Mutational analysis of a minibinder against a GNAT family N-acetyltransferase

The starting design was an 85-residue minibinder that laid its second strand alongside the N-terminal segment of its target, a GNAT family N-acetyltransferase. All structures were modeled, and the effects on binding are computed estimates that have not been tested experimentally.

Target sequence: MRLFRAQPRIALAGAEEAAAIAGLYSRAWDRHRGRLDERLIADQTPAAEEVSAWLNGGFEVFTASLEGALAGVVRCSFPTGTCMVDRMAVDPDRHNAGVGRAMAEHAIARARRAGVTKVWVQATPKLEDVVQLYRSLGFRESGHLRAHYWGEDVTLMELPL

Starting binder sequence: MVTFSAEQFAELKDEDGEYVSDYFIIEEEEDIDEDDEEAVEEAREEFEEEVLEFFKEYKEENKPILMKIYFYVDNEEEPIKVEVN

This is the structural model for those sequences.
């Protein structure tokens, strides 16, 4: 007999979700304390006001829900005919539920509808799960920036559309 | 022991016309000898048929704009991709 393990649903974030999204960033990044520079952690854990600015600005923010509860978030923007994906976070209690992949697929589908030339990300190589996720979706490394982000290297990865 | 899994991505429009996506993960463990190639192949084919039948009902009820299904077997990294739209 087959078992459903997880059923994420992905949708555009509502303005009322800013505080919940900020809380999710805090929970998701807490596990990286002691492994990454605290200034990097601080930059990746925005306050609700900053998230609200994204929702009211030129960003498209998508949330993942599991059983009606916030489980993930990702941000998209469309600079110069491309789609940049960043700010991905998954609830650590929802690990292994396909949330990250579901959000990335949603972002790729959105980018195809926009007719852009590529989707691209910047990933810190120490976040191996994130790098492997994008590789599994067909992203390939196109560049590497040494000590680029609070002392961490940054890998540029791209998916041509 | 062998584990079969499937992952489905579906893109829809909700009642307000906004784009949403559903993602499904289905797993099934079979107590079979992984070295028994015929038993493994038979179980895999049965699993895939059951998954496709289930998502046929989903497709009829939800009418997704795009649907993709990926099938995996334990320790294999290359999925079989099935695209409906």
């Amino acid at each position: 007999m087959r078992l459903f393990r997880a059923q994420p649903r992905i949708a555009l974030a509502g303005a009322e979700e800013a505080a919940a999204i900020a809380g999710l960033y805090s929970r998701a990044w807490d596990r990286h304390r002691g492994r990454l520079d605290e200034r990097l952690i601080a930059d990746q854990t925005p306050a609700a006001e900053e998230v609200s600015a994204w929702l009211n600005g030129g960003f498209e923010v998508f949330t993942a829900s599991l059983e009606g509860a916030l489980a993930g978030v990702v941000r998209c923007s469309f600079p110069t005919g491309t789609c940049m994906v960043d700010r991905m976070a998954v609830d650590p209690d929802r690990h292994n539920a396909g949330v990250g992949r579901a959000m990335a697929e949603h972002a790729i589908a959105r980018a195809r509808r926009a007719g852009v030339t590529k989707v691209w990300v910047q990933a810190t190589p120490k976040l191996e799960d994130v790098v492997q996720l994008y590789r599994s979706l067909g992203f390939r490394e196109s560049g590497h920036l040494r000590a680029h982000y609070w002392g961490e290297d940054v890998t540029l990865m791209e998916l041509p559309l | 022991m062998v584990t079969f899994s499937a992952e489905q991505f579906a893109e829809l429009k909700d009642e307000d016309g906004e784009y949403v996506s559903d993602y499904f993960i289905i797993e099934e463990e079979e107590d079979i000898d992984e070295d028994d190639e015929e038993a493994v192949e038979e179980a895999r084919e049965e699993f895939e048929e059951e998954v496709l039948e289930f998502f046929k009902e989903y497709k009829e009820e939800n009418k997704p704009i795009l649907m993709k299904i990926y099938f995996y077997v334990d320790n294999e990294e290359e999925p079989i991709k099935v695209e409906v739209n």

Binder Ser21, Tyr23 and Ile25 formed backbone hydrogen bonds along the target's Arg5–Ile10 stretch. The binder's first and third strands met a target helix: Phe9 rested against it, while Glu7, Glu11 and Lys68 formed salt bridges with target Arg101, Arg113 and Glu105, respectively. This design served as the initial lead.

The first mutant, p.Ser21Ile with p.Asp22Arg and p.Tyr23Ile, had far lower predicted affinity. No reliable complex emerged. Binder Ser21 had hydrogen-bonded to target His106, and Asp22 had paired with target Arg9, so a lost hydroxyl and a reversed charge were plausible causes.

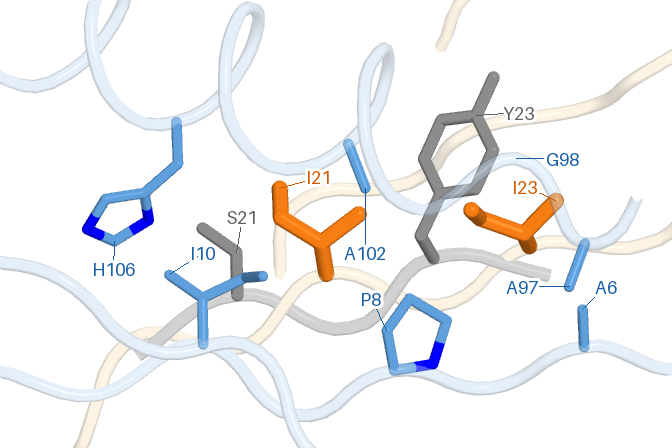
Binder p.Tyr23Ile and p.Ser21Ile near target Pro8, Ile10 and His106, with old side chains gray, new ones orange and target residues blue. Dashes in these pictures mark polar contacts in a single prediction; the text counts only contacts that most of the models share.

Combining p.Phe54Tyr and p.Tyr72Asp left predicted affinity essentially unchanged, and neither was kept. In the binder's helix, Tyr54 still lay against target Phe4 but no longer against Arg2. On the third strand, Asp72 gave up only a glancing contact with target Arg101.

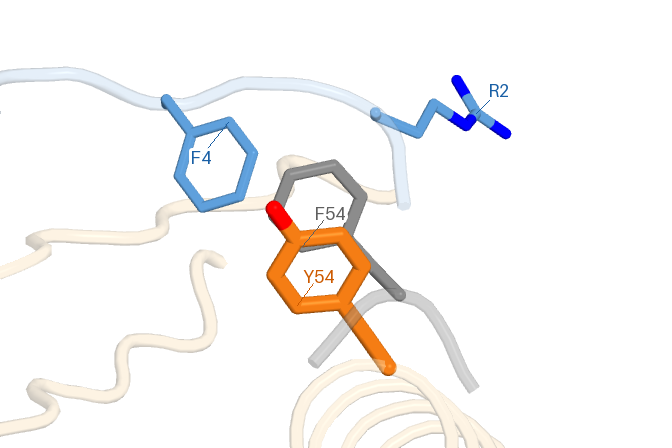
Binder p.Phe54Tyr beside target Arg2 and Phe4.

With p.Tyr19Glu and p.Glu76Asp, predicted affinity decreased sharply. Binder Tyr19 had rested on target Arg113, which glutamate only grazed despite its complementary charge. Because loop position 76 made no stable target contact, lost aromatic packing was the likelier cause.

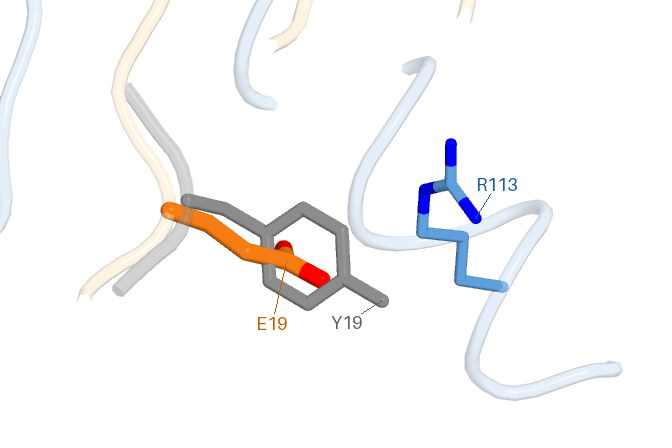
Binder p.Tyr19Glu beside target Arg113.

The pair p.Ser21Asp and p.Lys68Ile also gave much lower predicted affinity. The binder could not be placed with confidence. Aspartate may have fitted poorly against target Ile10 and His106, and isoleucine could not reproduce the lysine's salt bridge to target Glu105.

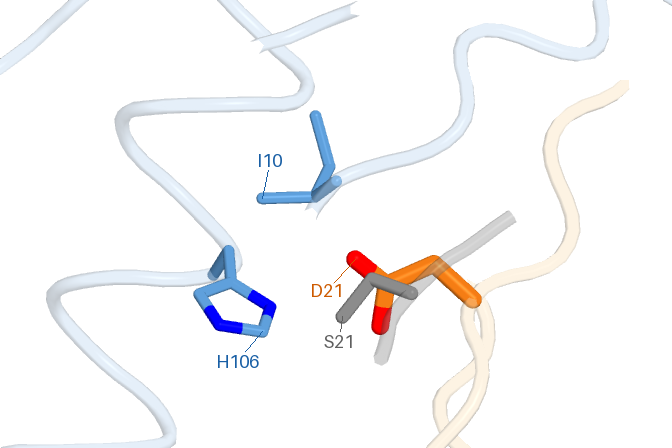
Binder p.Ser21Asp with target Ile10 and His106.

Introducing p.Tyr23Gln, p.Ile25Asn and p.Ile26Tyr greatly decreased predicted affinity. Binder Gln23 kept its backbone bond to target Pro8 but lost packing against Arg101. Asn25 bonded to target Phe4 instead of Arg5 and Ala6, and position 26 moved from target Arg2 and Phe4 to Met1. The more polar strand probably covered this surface less well.

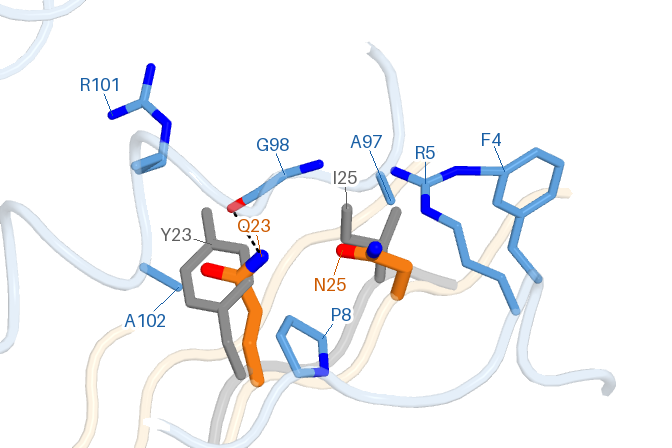
Binder p.Tyr23Gln and p.Ile25Asn among target Phe4, Arg5, Pro8 and Arg101.

For p.Glu7Tyr with p.Tyr23Leu, predicted affinity was higher, and this mutant became the current lead. Binder Tyr7 exchanged a salt bridge for packing against target Arg101, which binder Tyr70 now also contacted. Leu23 preserved the backbone bond and the contacts with target Pro8, Gly98, Arg101 and Ala102, suggesting that this site needed no ring. Aromatic rings suit arginine's flat guanidinium group, although neither mutation was tested alone.

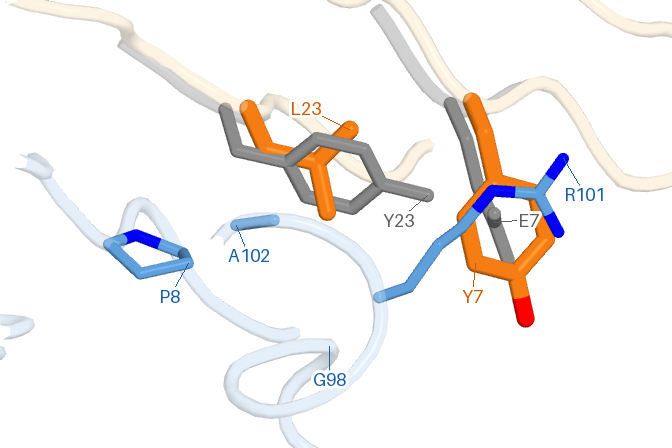
Binder p.Tyr23Leu and p.Glu7Tyr around target Pro8, Gly98, Arg101 and Ala102.

Adding p.Tyr19Glu, p.Ser21Glu and p.Glu77Asp to the current lead made predicted affinity far lower. Binder Glu19 formed a salt bridge with target Arg113, and Asp77 retained one with target Arg135, but the binder shifted. The backbone at position 21 paired with target Pro8 instead of Ile10, and binder Phe9 left target His106 and Ala109. Charge pairing apparently could not offset the slipped strand register.

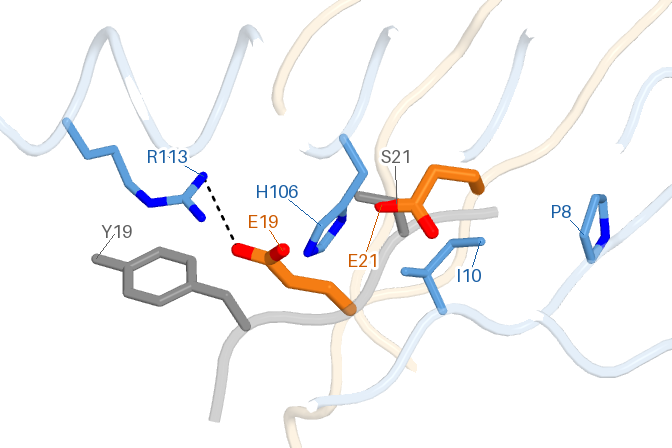
Binder p.Ser21Glu and p.Tyr19Glu with target Pro8, Ile10, His106 and Arg113.

The mutations p.Asp22Glu and p.Tyr70Asp increased predicted affinity, and both entered the current lead. Binder position 70 traded its packing and a hydrogen bond to target Glu105 for a salt bridge with target Arg101, while binder Tyr72 gained a hydrogen bond to the backbone of target Ser136. These gains may have outweighed the new aspartate's proximity to Glu105 and the weakened contact between binder Glu22 and target Arg9.

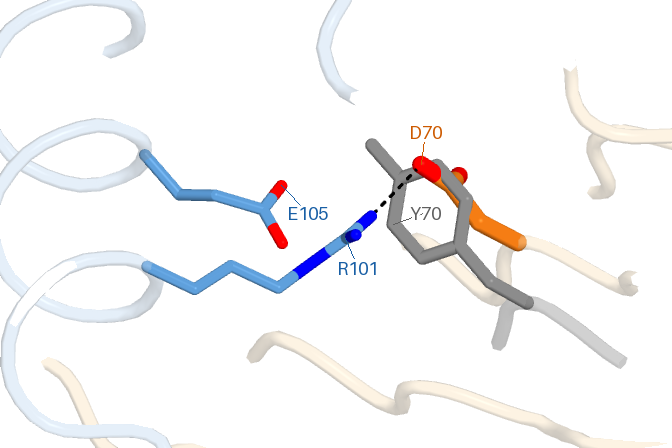
Binder p.Tyr70Asp beside target Arg101 and Glu105.

A mutant carrying p.Ile25Val, p.Lys59Val and p.Val84Glu had about the same predicted affinity and was set aside. Binder Val25 moved its backbone bonding and packing from target Phe4 to Arg5 and Ala6, without evident net benefit. Positions 59 and 84 had no lasting contact with the target.

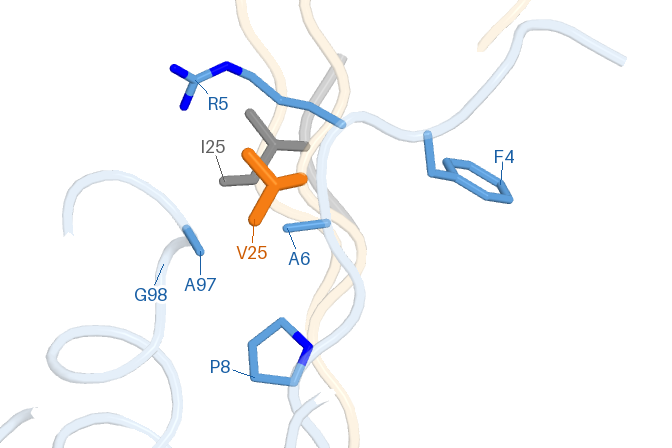
Binder p.Ile25Val near target Phe4, Arg5 and Ala6.

After p.Glu11Arg, p.Leu23Ala and p.Glu28Gln, predicted affinity decreased steeply. No dependable binding arrangement was found. Arginine at binder position 11 would face its former partner, target Arg113, with a like charge, and alanine would fill less space against target Gly98 and Ala102. Binder Glu28 had only brushed target Met1.

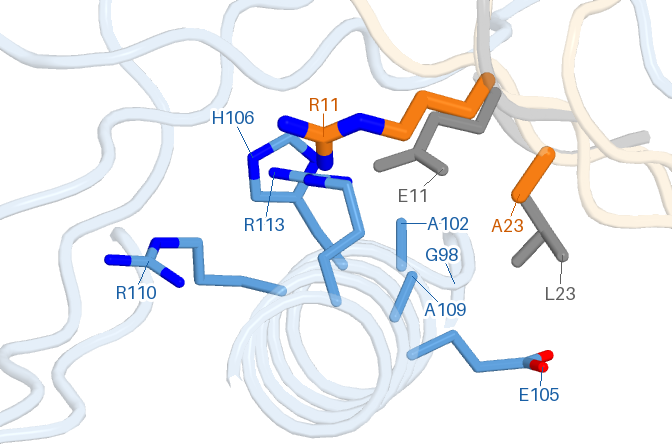
Binder p.Leu23Ala and p.Glu11Arg, superimposed on the earlier design's pose, near target Gly98, Ala102 and Arg113.

Together, p.Asp16Asn and p.Ile25Val made no appreciable difference to predicted affinity, so the current lead stood. Binder loop position 16 engaged the target in neither form. This time Val25 lost the contacts with target Phe4 and merely skimmed Ala97 and Gly98, suggesting that its placement was variable.

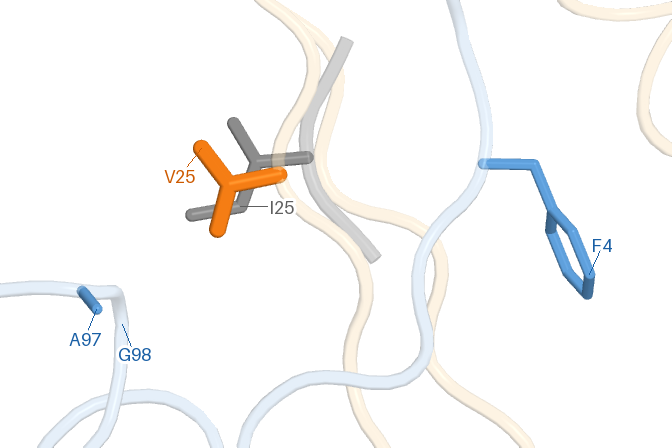
Binder p.Ile25Val near target Phe4, Ala97 and Gly98.

The combination of p.Ser21Pro, p.Phe24Tyr and p.Phe54Tyr had much lower predicted affinity. Proline lacks both an amide hydrogen and a hydroxyl, and the hydrogen bonds to target Ile10 and His106 disappeared, as did the backbone bond from binder Leu23 to target Pro8. Binder Tyr24 gained a hydrogen bond to target Arg5, while Tyr54 loosened from target Leu3. Disrupted strand pairing was the likeliest explanation.

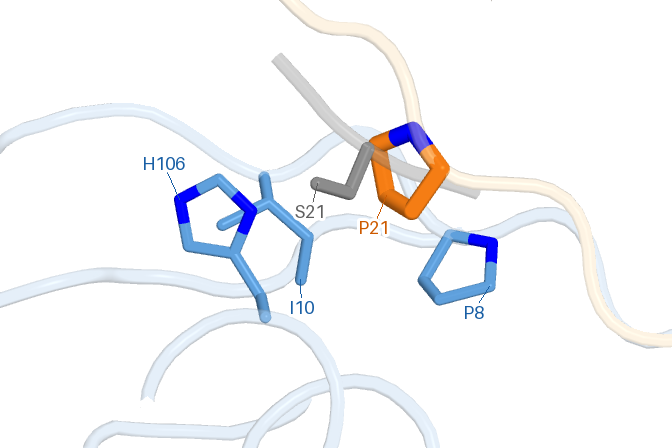
Binder p.Ser21Pro with target Pro8, Ile10 and His106.

With p.Ile25Val, p.Phe55Ala and p.Met67Val, predicted affinity increased, and all three were carried forward. Binder Val25 switched from target Phe4 to backbone bonds and packing with Arg5 and Ala6. Binder Leu23, Phe24 and Glu27 gained packing against target Pro8, Phe4 and Arg5, respectively. However, earlier Val25 mutants had been neutral, and positions 55 and 67 made no stable target contact, so the contacts did not fully explain the gain.

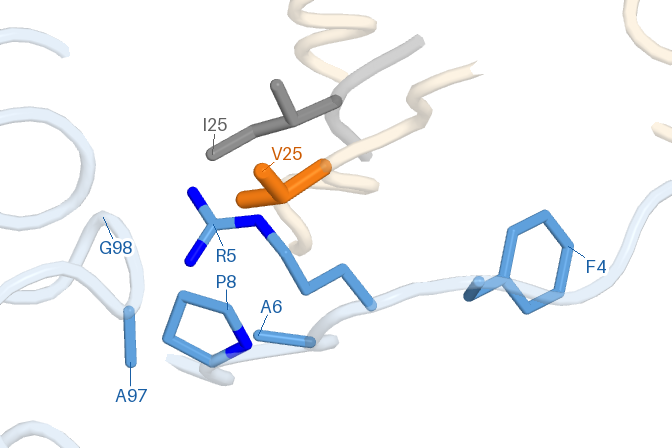
Binder p.Ile25Val among target Phe4, Arg5, Ala6 and Pro8.

The mutant with p.Glu28Lys and p.Glu50Trp roughly matched the current lead in predicted affinity and was not adopted. Both binder positions lost salt bridges to target Arg2, while Trp50 settled against target Met1 and Leu3. New hydrophobic contact may have balanced the lost charge pairing.

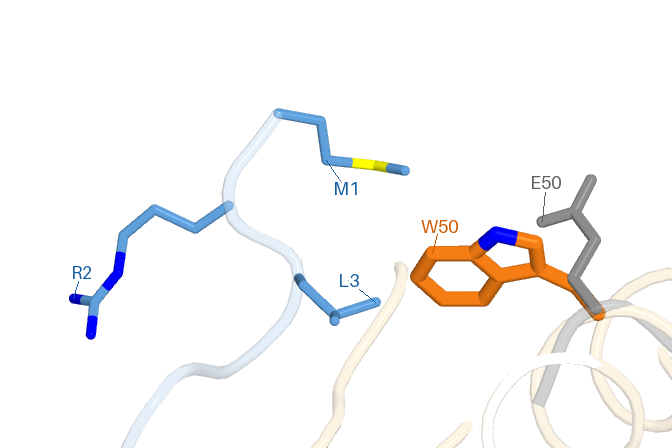
Binder p.Glu50Trp beside target Met1, Arg2 and Leu3.

Pairing p.Glu11Lys with p.Phe24Met produced a large decrease in predicted affinity. Binder Met24 retained the contacts with target Phe4 and Gln7, whereas Lys11 replaced the salt bridge to target Arg113 with a nearby like charge. Repulsion was the probable cause, consistent with the earlier Arg11 mutant.

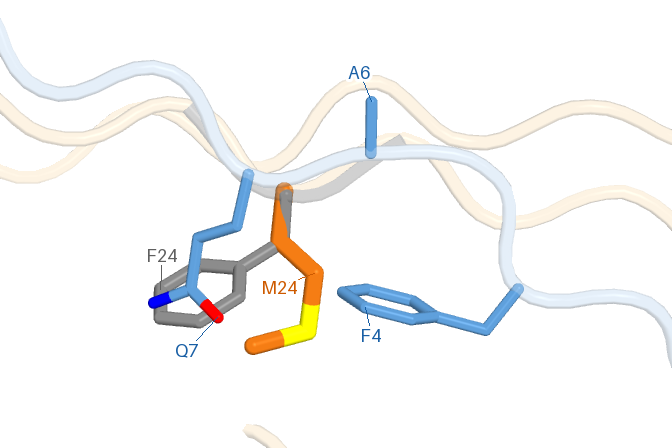
Binder p.Phe24Met with target Phe4, Ala6 and Gln7.

The best design overall carried p.Glu7Tyr, p.Asp22Glu, p.Tyr23Leu, p.Ile25Val, p.Phe55Ala, p.Met67Val and p.Tyr70Asp. Its predicted affinity was far higher than that of the starting design, and its interface was modeled with confidence.

Final binder sequence: MVTFSAYQFAELKDEDGEYVSELFVIEEEEDIDEDDEEAVEEAREEFEEEVLEFAKEYKEENKPILVKIDFYVDNEEEPIKVEVN

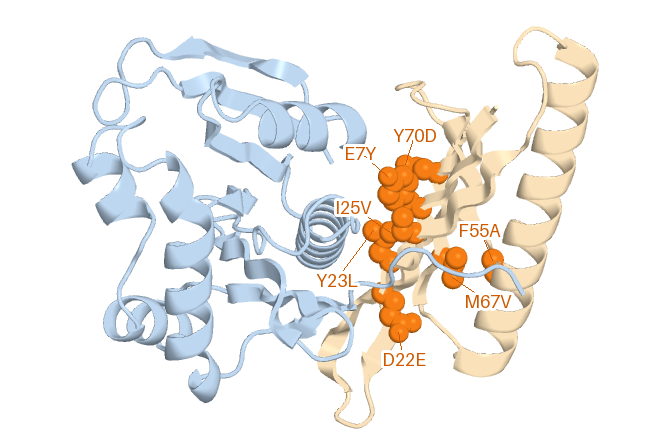
The final complex, with the target pale blue, the binder pale orange and side chains that differ from the start as orange spheres.

The predictions favored a binder strand paired in register with the target's Arg5–Ile10 backbone, carrying a small hydrogen-bonding serine at 21, leucine at 23 and hydrophobic residues at 24 to 26. Against the target helix, they favored aromatic binder residues at 7, 9 and 19, acidic residues at 11 and 70 facing target Arg113 and Arg101, and lysine at 68 facing target Glu105. Although mutations were always tested in combination, the predictions argued against proline, acidic or bulky residues at binder position 21, positive charge at 11, glutamate at 19, and alanine or glutamine at 23.